# Fitting a minibinder to ribosome-binding factor A

Target, ribosome-binding factor A from Chloroflexota: MPYRIERVNALLREEIGSVLAGELNDPRISPMASVTRVETSRDLSFARVYVSVLGTDEEKADTMEALKSASGFIHRSIRPHLRMRNVPHLAFHLDEAIEKGAEMVAFIDEVIRRDKEIATQHGDPDPPLDDTQ

Starting binder, 65 residues: ESREQRIYKRDSRELFRLRQQSRDPRLRQRALNAMNDSSRAFNDGDYARAIRIARDAIAELRRAQ

The predicted pose of the binder on its target:
Amino acid sequence: MPYRIERVNALLREEIGSVLAGELNDPRISPMASVTRVETSRDLSFARVYVSVLGTDEEKADTMEALKSASGFIHRSIRPHLRMRNVPHLAFHLDEAIEKGAEMVAFIDEVIRRDKEIATQHGDPDPPLDDTQ
Amino acid sequence: ESREQRIYKRDSRELFRLRQQSRDPRLRQRALNAMNDSSRAFNDGDYARAIRIARDAIAELRRAQ
Repeated sequence: MPYRIERVNALLREEIGSVLAGELNDPRISPMASVTRVETSRDLSFARVYVSVLGTDEEKADTMEALKSASGFIHRSIRPHLRMRNVPHLAFHLDEAIEKGAEMVAFIDEVIRRDKEIATQHGDPDPPLDDTQ
Repeated sequence: ESREQRIYKRDSRELFRLRQQSRDPRLRQRALNAMNDSSRAFNDGDYARAIRIARDAIAELRRAQ
């Protein structure tokens, strides 16, 4: 019986996501980056890895450039955790095929803007209590 | 905008709020994955699944507090 491609896609998503969460230290990679979908070729030679990045176009571009640069490292990092004779080579693509991300992004942007407004609210941090002088 | 769409947006906001409060990198990543999976289900028209995914992740984050 041939591999079920759906199972391979799920395994790759899980393993690549784990590397993204804990093993990449490139500051160009957004903390809002996540693997959303994997599409593996039928011969298992390559996989298209779709990544969502919540943020600006610059953050998206920086993340994708970093992932492209790290593709060999990611491939090596996932190989020991897979029971595959040949682990597919990875091609990273930004997941923007559907703009429901635009509505979710608007929700996220609202919260992100609120965090920035906390940083810019009037006045200094409350400095007096930590010195007591 | 349908009732299911309103529920999805509300739950998505709560999921994100709880995620931003979490200091656990693994929980933060799992929450982000859930946000994306929920959005995908929503775009596919499976509103019940979209809402269930978001609520399961909310519950996980609340247990970790």

The site spans the target's P31–M32 loop, the adjoining strand and a helical stretch bearing nonpolar M104, F107, I108 and V111. Binder helices 1 and 2 face it. All structures and outcomes here are computed, so each verdict reflects a predicted interface and no laboratory measurement.

Each variant mutates the baseline, the best binder so far. Residues belong to the binder unless marked as the target's.

## Helix 2 and its surroundings

Q: S39 rests against target M104. What does S39P do?

A: Predicted affinity decreases, and the binder finds no reliable placement. Proline probably disrupts helix 2, since it cannot donate a backbone hydrogen bond.

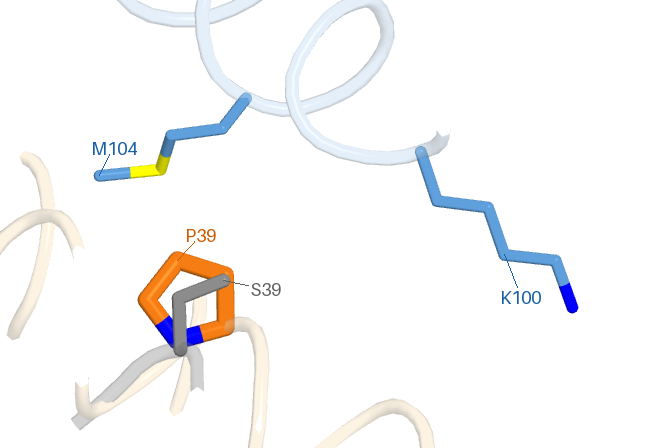
S39P near target K100 and M104, with the old side chain gray, the new one orange and target residues blue. Each close-up shows one of several predicted models, with close polar atoms joined by dashes; only those that persist from model to model count as bonds in the text.

Q: R13 touches target F107, R19 meets target P31 and M32, and S39 touches target M104. How does R13K+R19I+S39I fare?

A: The modelled interaction gets stronger, and this becomes the baseline. K13 forms a salt bridge with target D109, I19 lies against target M32, and I39 covers target G101 and A102. The isoleucines may bury more nonpolar surface, but no mutation can be credited alone.

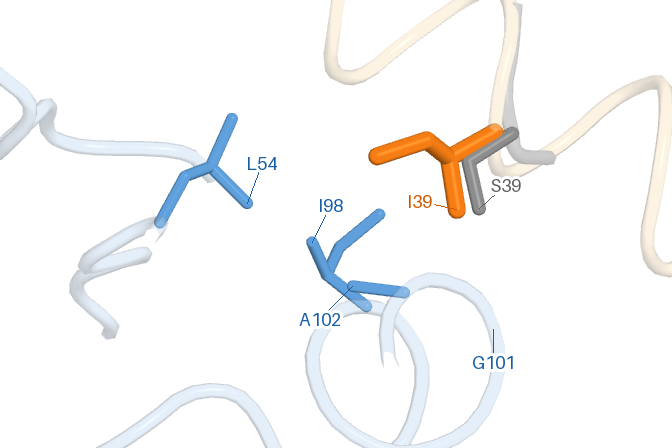
S39I near target I98, G101 and A102, with the old binder laid onto the new pose.

Q: E1 grazes target I108, Q20 touches target M32, and I39 covers target G101 and A102. What follows from E1I+Q20W+I39L?

A: Predicted affinity falls. I1 has no steady partner, W20 touches target P31 and M32, and L39 meets target I98 and G101. These contacts do not explain the decline.

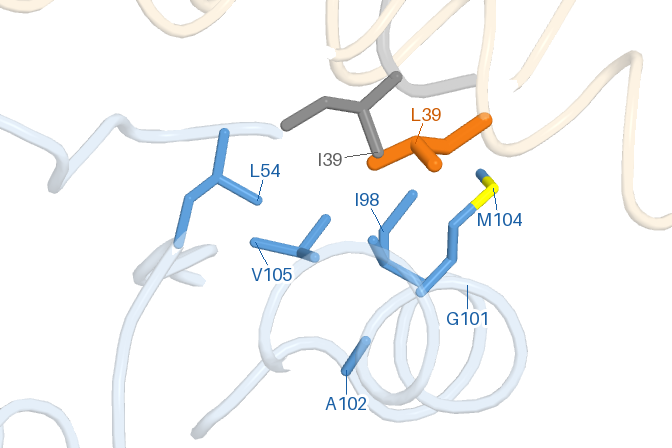
I39L near target I98, G101 and A102.

Q: L32 sits against target M32 and S34. What happens with L32E?

A: The modelled interaction gets far weaker, with no dependable pose. The likely cost is stripping water from a charged group where leucine fits against methionine.

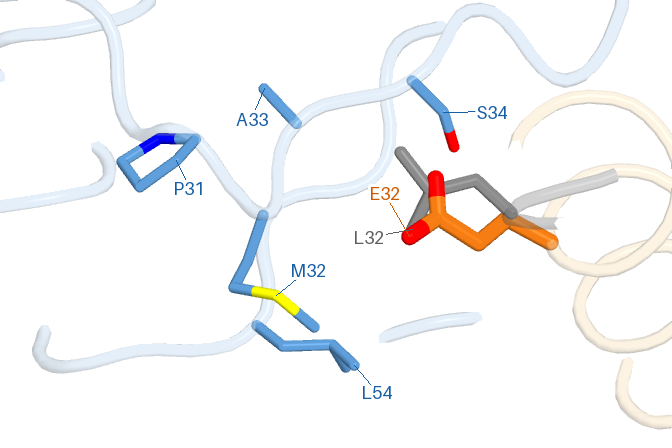
L32E near target M32, S34 and L54.

Q: R40 leans on target I98. What does R40M change?

A: Predicted affinity increases, and the mutation is kept. M40 contacts target A97 and I98, a nonpolar patch that probably suits an uncharged chain. The binder also shifts: Y8 reaches target M104 and K9 reaches target E103, while K13 leaves target D109.

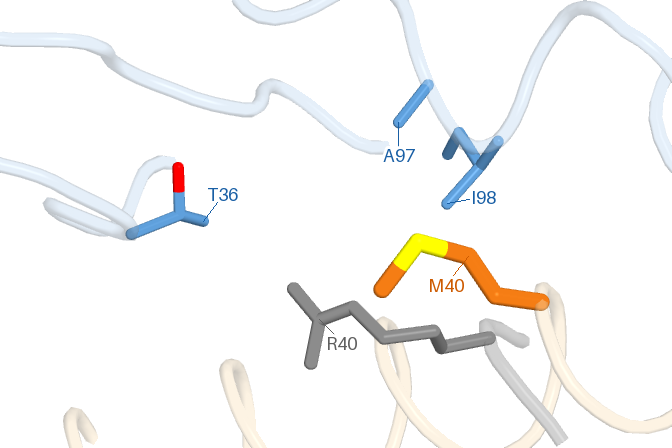
R40M near target T36, A97 and I98.

## Helix 1 and the neighbouring polar contacts

Q: F16 touches target M32, V111, I112 and D115; I39 touches target I98, M104 and I108; N43 hydrogen-bonds to target I98's backbone. How does F16Y+I39L+N43S compare?

A: The modelled interaction weakens. In a shifted pose, Y16 bonds to target L54's backbone and L39 moves to target A102, while S43 lacks the old bond. The losses along helix 2 may outweigh the new bond.

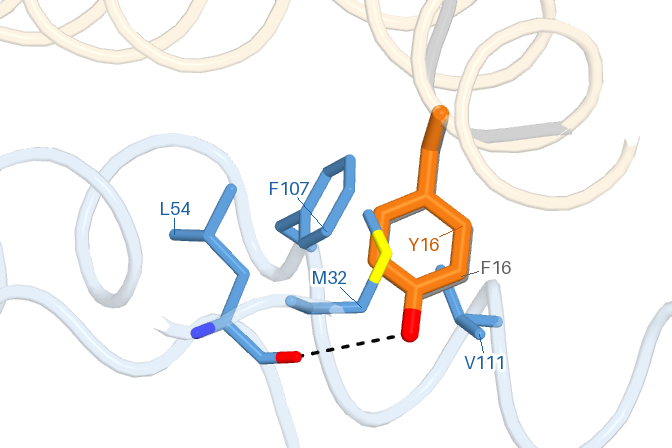
F16Y near target M32, L54, F107 and V111, with the old binder laid onto the new pose.

Q: Q20 touches target M32 and hydrogen-bonds to target D115. What does Q20R do?

A: Predicted affinity is essentially unchanged, so Q20 stays. R20 forms a salt bridge with target D115, perhaps worth no more than the hydrogen bond once competition from water is included.

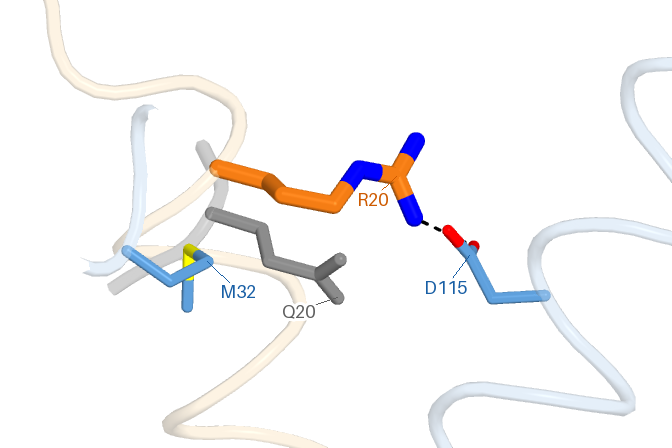
Q20R near target M32 and D115.

Q: K13 lies on target F107 and V111, Q20 bonds to target D115, and N36 bonds to target S52 beside target I98. What about K13R+Q20R+N36D?

A: Predicted affinity decreases. The pose moves, with R13 pairing with target D109, R20 touching only target M32, and D36 bonding to target S34. Since Q20R alone is neutral, suspicion falls on the other mutations.

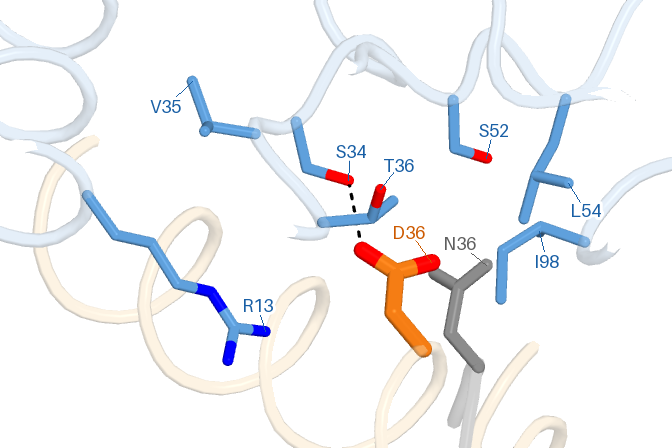
N36D near target S34, T36, S52 and I98.

Q: K9 forms a salt bridge with target E103 and touches target F107. How does K9R fare?

A: The modelled interaction gets weaker. R9 lies against target I108 without that bridge, and the binder shifts, taking F16 off target V111. Side-chain shape seems to matter even when charge is conserved.

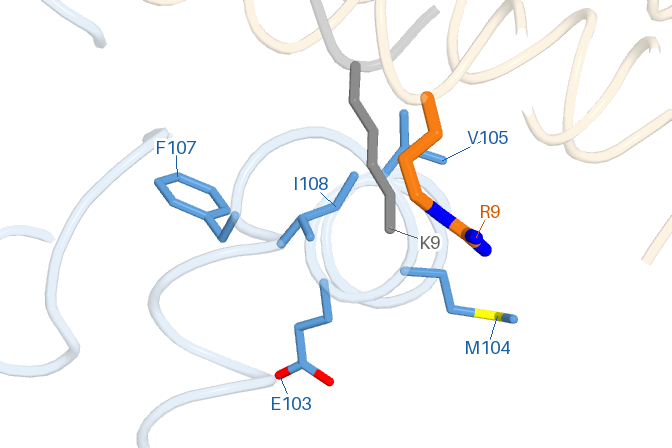
K9R near target E103, F107 and I108.

## Around target L54 and F107

Q: M35 rests on target L54. What is the effect of M35F?

A: Predicted affinity drops sharply. F35 still touches target L54, so the contacts offer little explanation. A rigid ring may fit less well than flexible methionine.

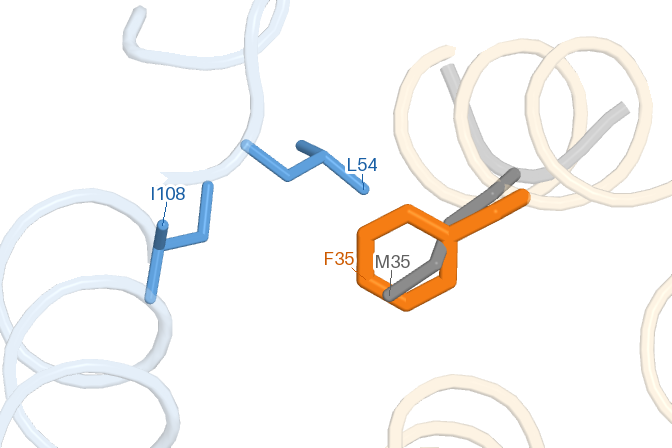
M35F near target L54 and I108.

Q: S12 grazes target F107, K13 lies on target F107 and V111, and R28 bonds to target P31's backbone. What does S12I+K13W+R28L do?

A: The modelled interaction weakens. I12 meets target F107 and I108, W13 keeps only target V111, and L28 has no stable contact. The added packing may not repay the lost bond and I19's departure from target M32.

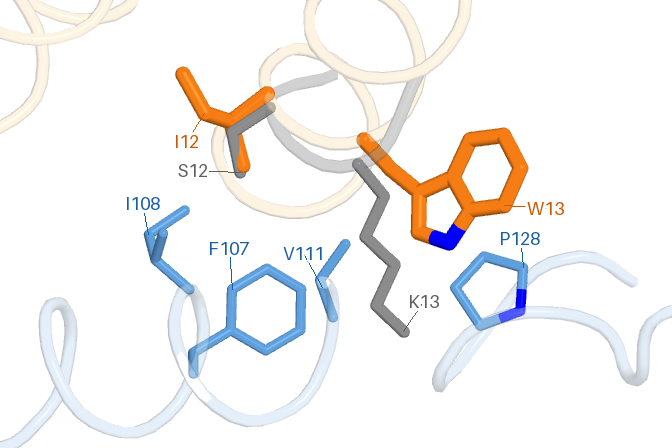
K13W and S12I near target F107, I108 and V111.

Q: Q20 bonds to target D115, M35 touches target L54, and F42 touches target E103 and M104. How does Q20F+M35L+F42W compare?

A: There is a large decrease in predicted affinity. F20 and L35 only brush the target, and W42 keeps just target M104. Looser packing and the missing hydrogen bond may both contribute.

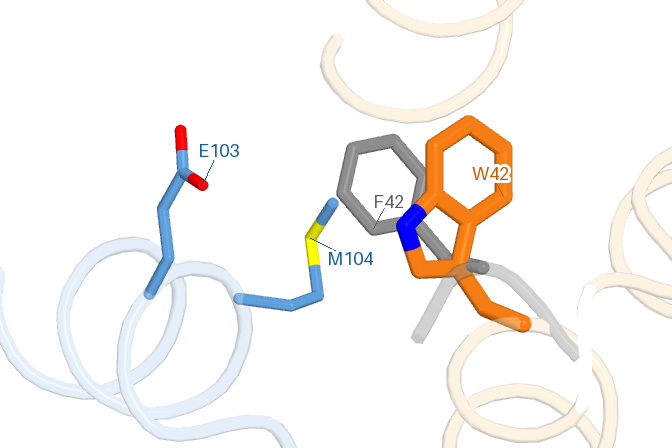
F42W near target E103 and M104.

## The target's strands and helical face

Q: F16 spans target M32, V111, I112 and D115; N33 bonds to target S34 and V35; I39 touches target I98, M104 and I108. What follows from F16L+N33K+I39S?

A: The modelled interaction gets much weaker. L16 retains target V111 and I112, K33 trades the hydrogen bonds for contact with target R13 and T36, and S39 hardly reaches the target. Lost anchoring of helix 2 is a plausible cause, though no mutation is isolated.

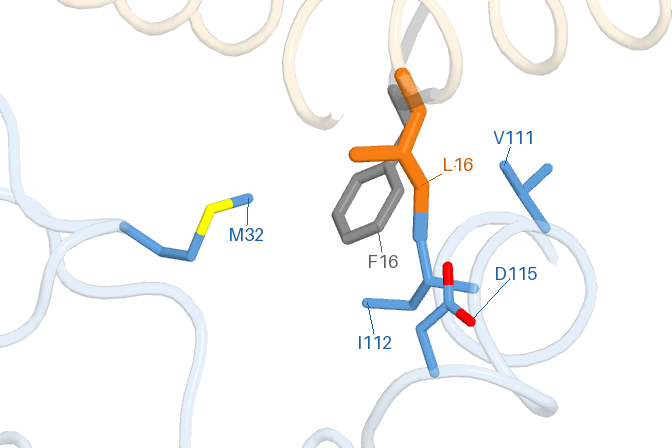
F16L near target M32, V111, I112 and D115.

Q: Q5 only skims target E103. What does Q5F do?

A: Predicted affinity falls steeply. F5 settles on target M104, while K9 loses its salt bridge with target E103. As with K9R, that loss may be the cost.

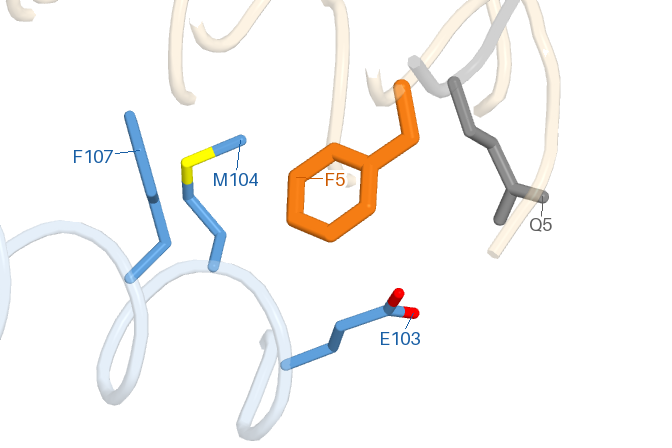
Q5F near target E103, M104 and F107.

Q: N33 bonds to target S34 and V35, N36 bonds to target S52, and I39 touches target I98, M104 and I108. How does N33D+N36S+I39S fare?

A: The modelled interaction is far weaker, and no trustworthy pose emerges. Adding charge and shortening side chains together probably undoes helix 2's hydrogen bonding and packing.

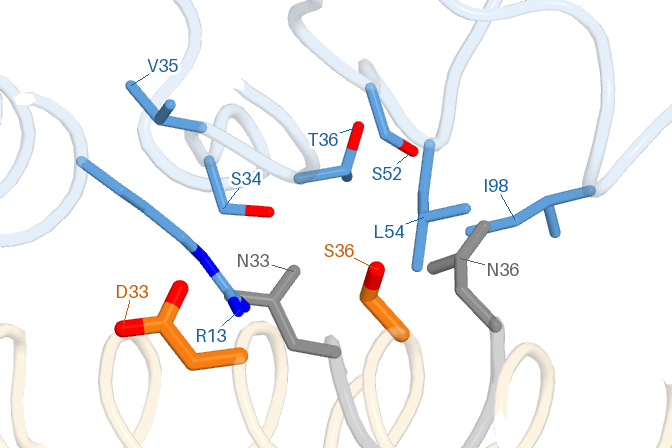
N36S and N33D near target S34, V35, S52 and I98.

Q: F16 spans target M32, V111, I112 and D115; R26 forms a salt bridge with target E14; F42 touches target E103 and M104. What about F16L+R26K+F42Y?

A: Predicted affinity increases, making this the baseline. L16 nestles against target I108, V111 and I112, and Y42 hydrogen-bonds to target E103 while keeping target M104. K26 loses the salt bridge. The aliphatic packing, the new hydroxyl or both may compensate.

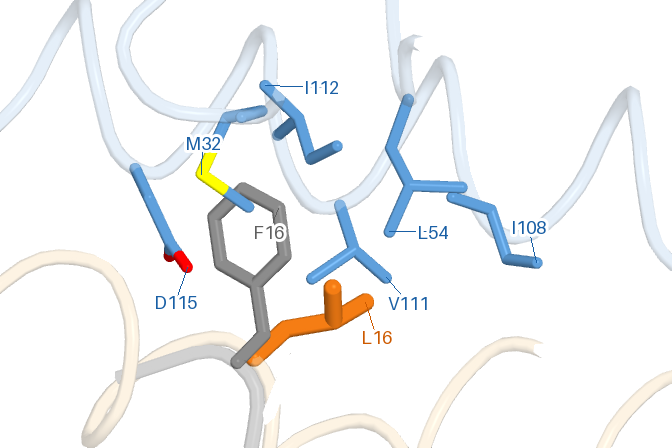
F16L near target M32, I108, V111 and I112.

## The whole interface

The best design carries R13K+F16L+R19I+R26K+S39I+R40M+F42Y. Its interface is confidently predicted, and its modelled interaction is far stronger than the starting binder's.

Final sequence: ESREQRIYKRDSKELLRLIQQSRDPKLRQRALNAMNDSIMAYNDGDYARAIRIARDAIAELRRAQ

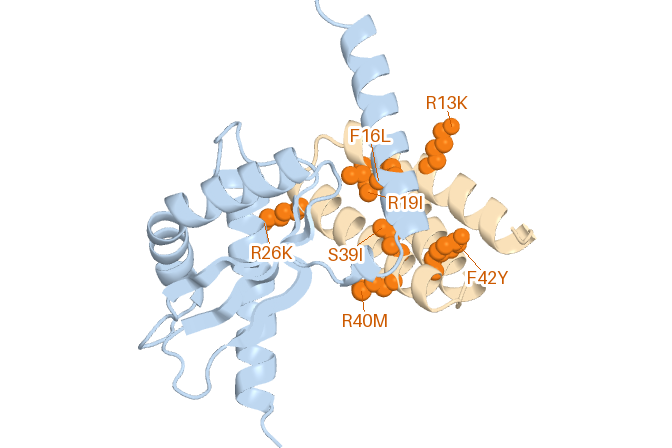
The final complex, with the target pale blue, the binder pale orange and side chains that differ from the start as orange spheres.

On helix 2, the predictions favor nonpolar, nonaromatic side chains: L32 against target M32 and L54, M35 against target L54 and I108, I39 against target I98 and I108, and M40 against target A97. Beside them, the neutral amides Q29, N33 and N36 hydrogen-bond to the target's strands, N43 bonds to target I98's backbone, and Y42 bonds to target E103.

On helix 1, they favor lysine at position 9 opposite target E103, aliphatic L16 and I19 on the target's I108–I112 patch and M32, and glutamine or arginine at position 20 opposite target D115. Support for L16, I19, I39 and Y42 comes only from combined mutations.

The predictions argue against proline at position 39, negative charge at 32, phenylalanine at 5 or 35, and combinations that replace helix 2's asparagines. Added nonpolar bulk is disfavored when it comes at the expense of the polar contacts with target E103 or D115.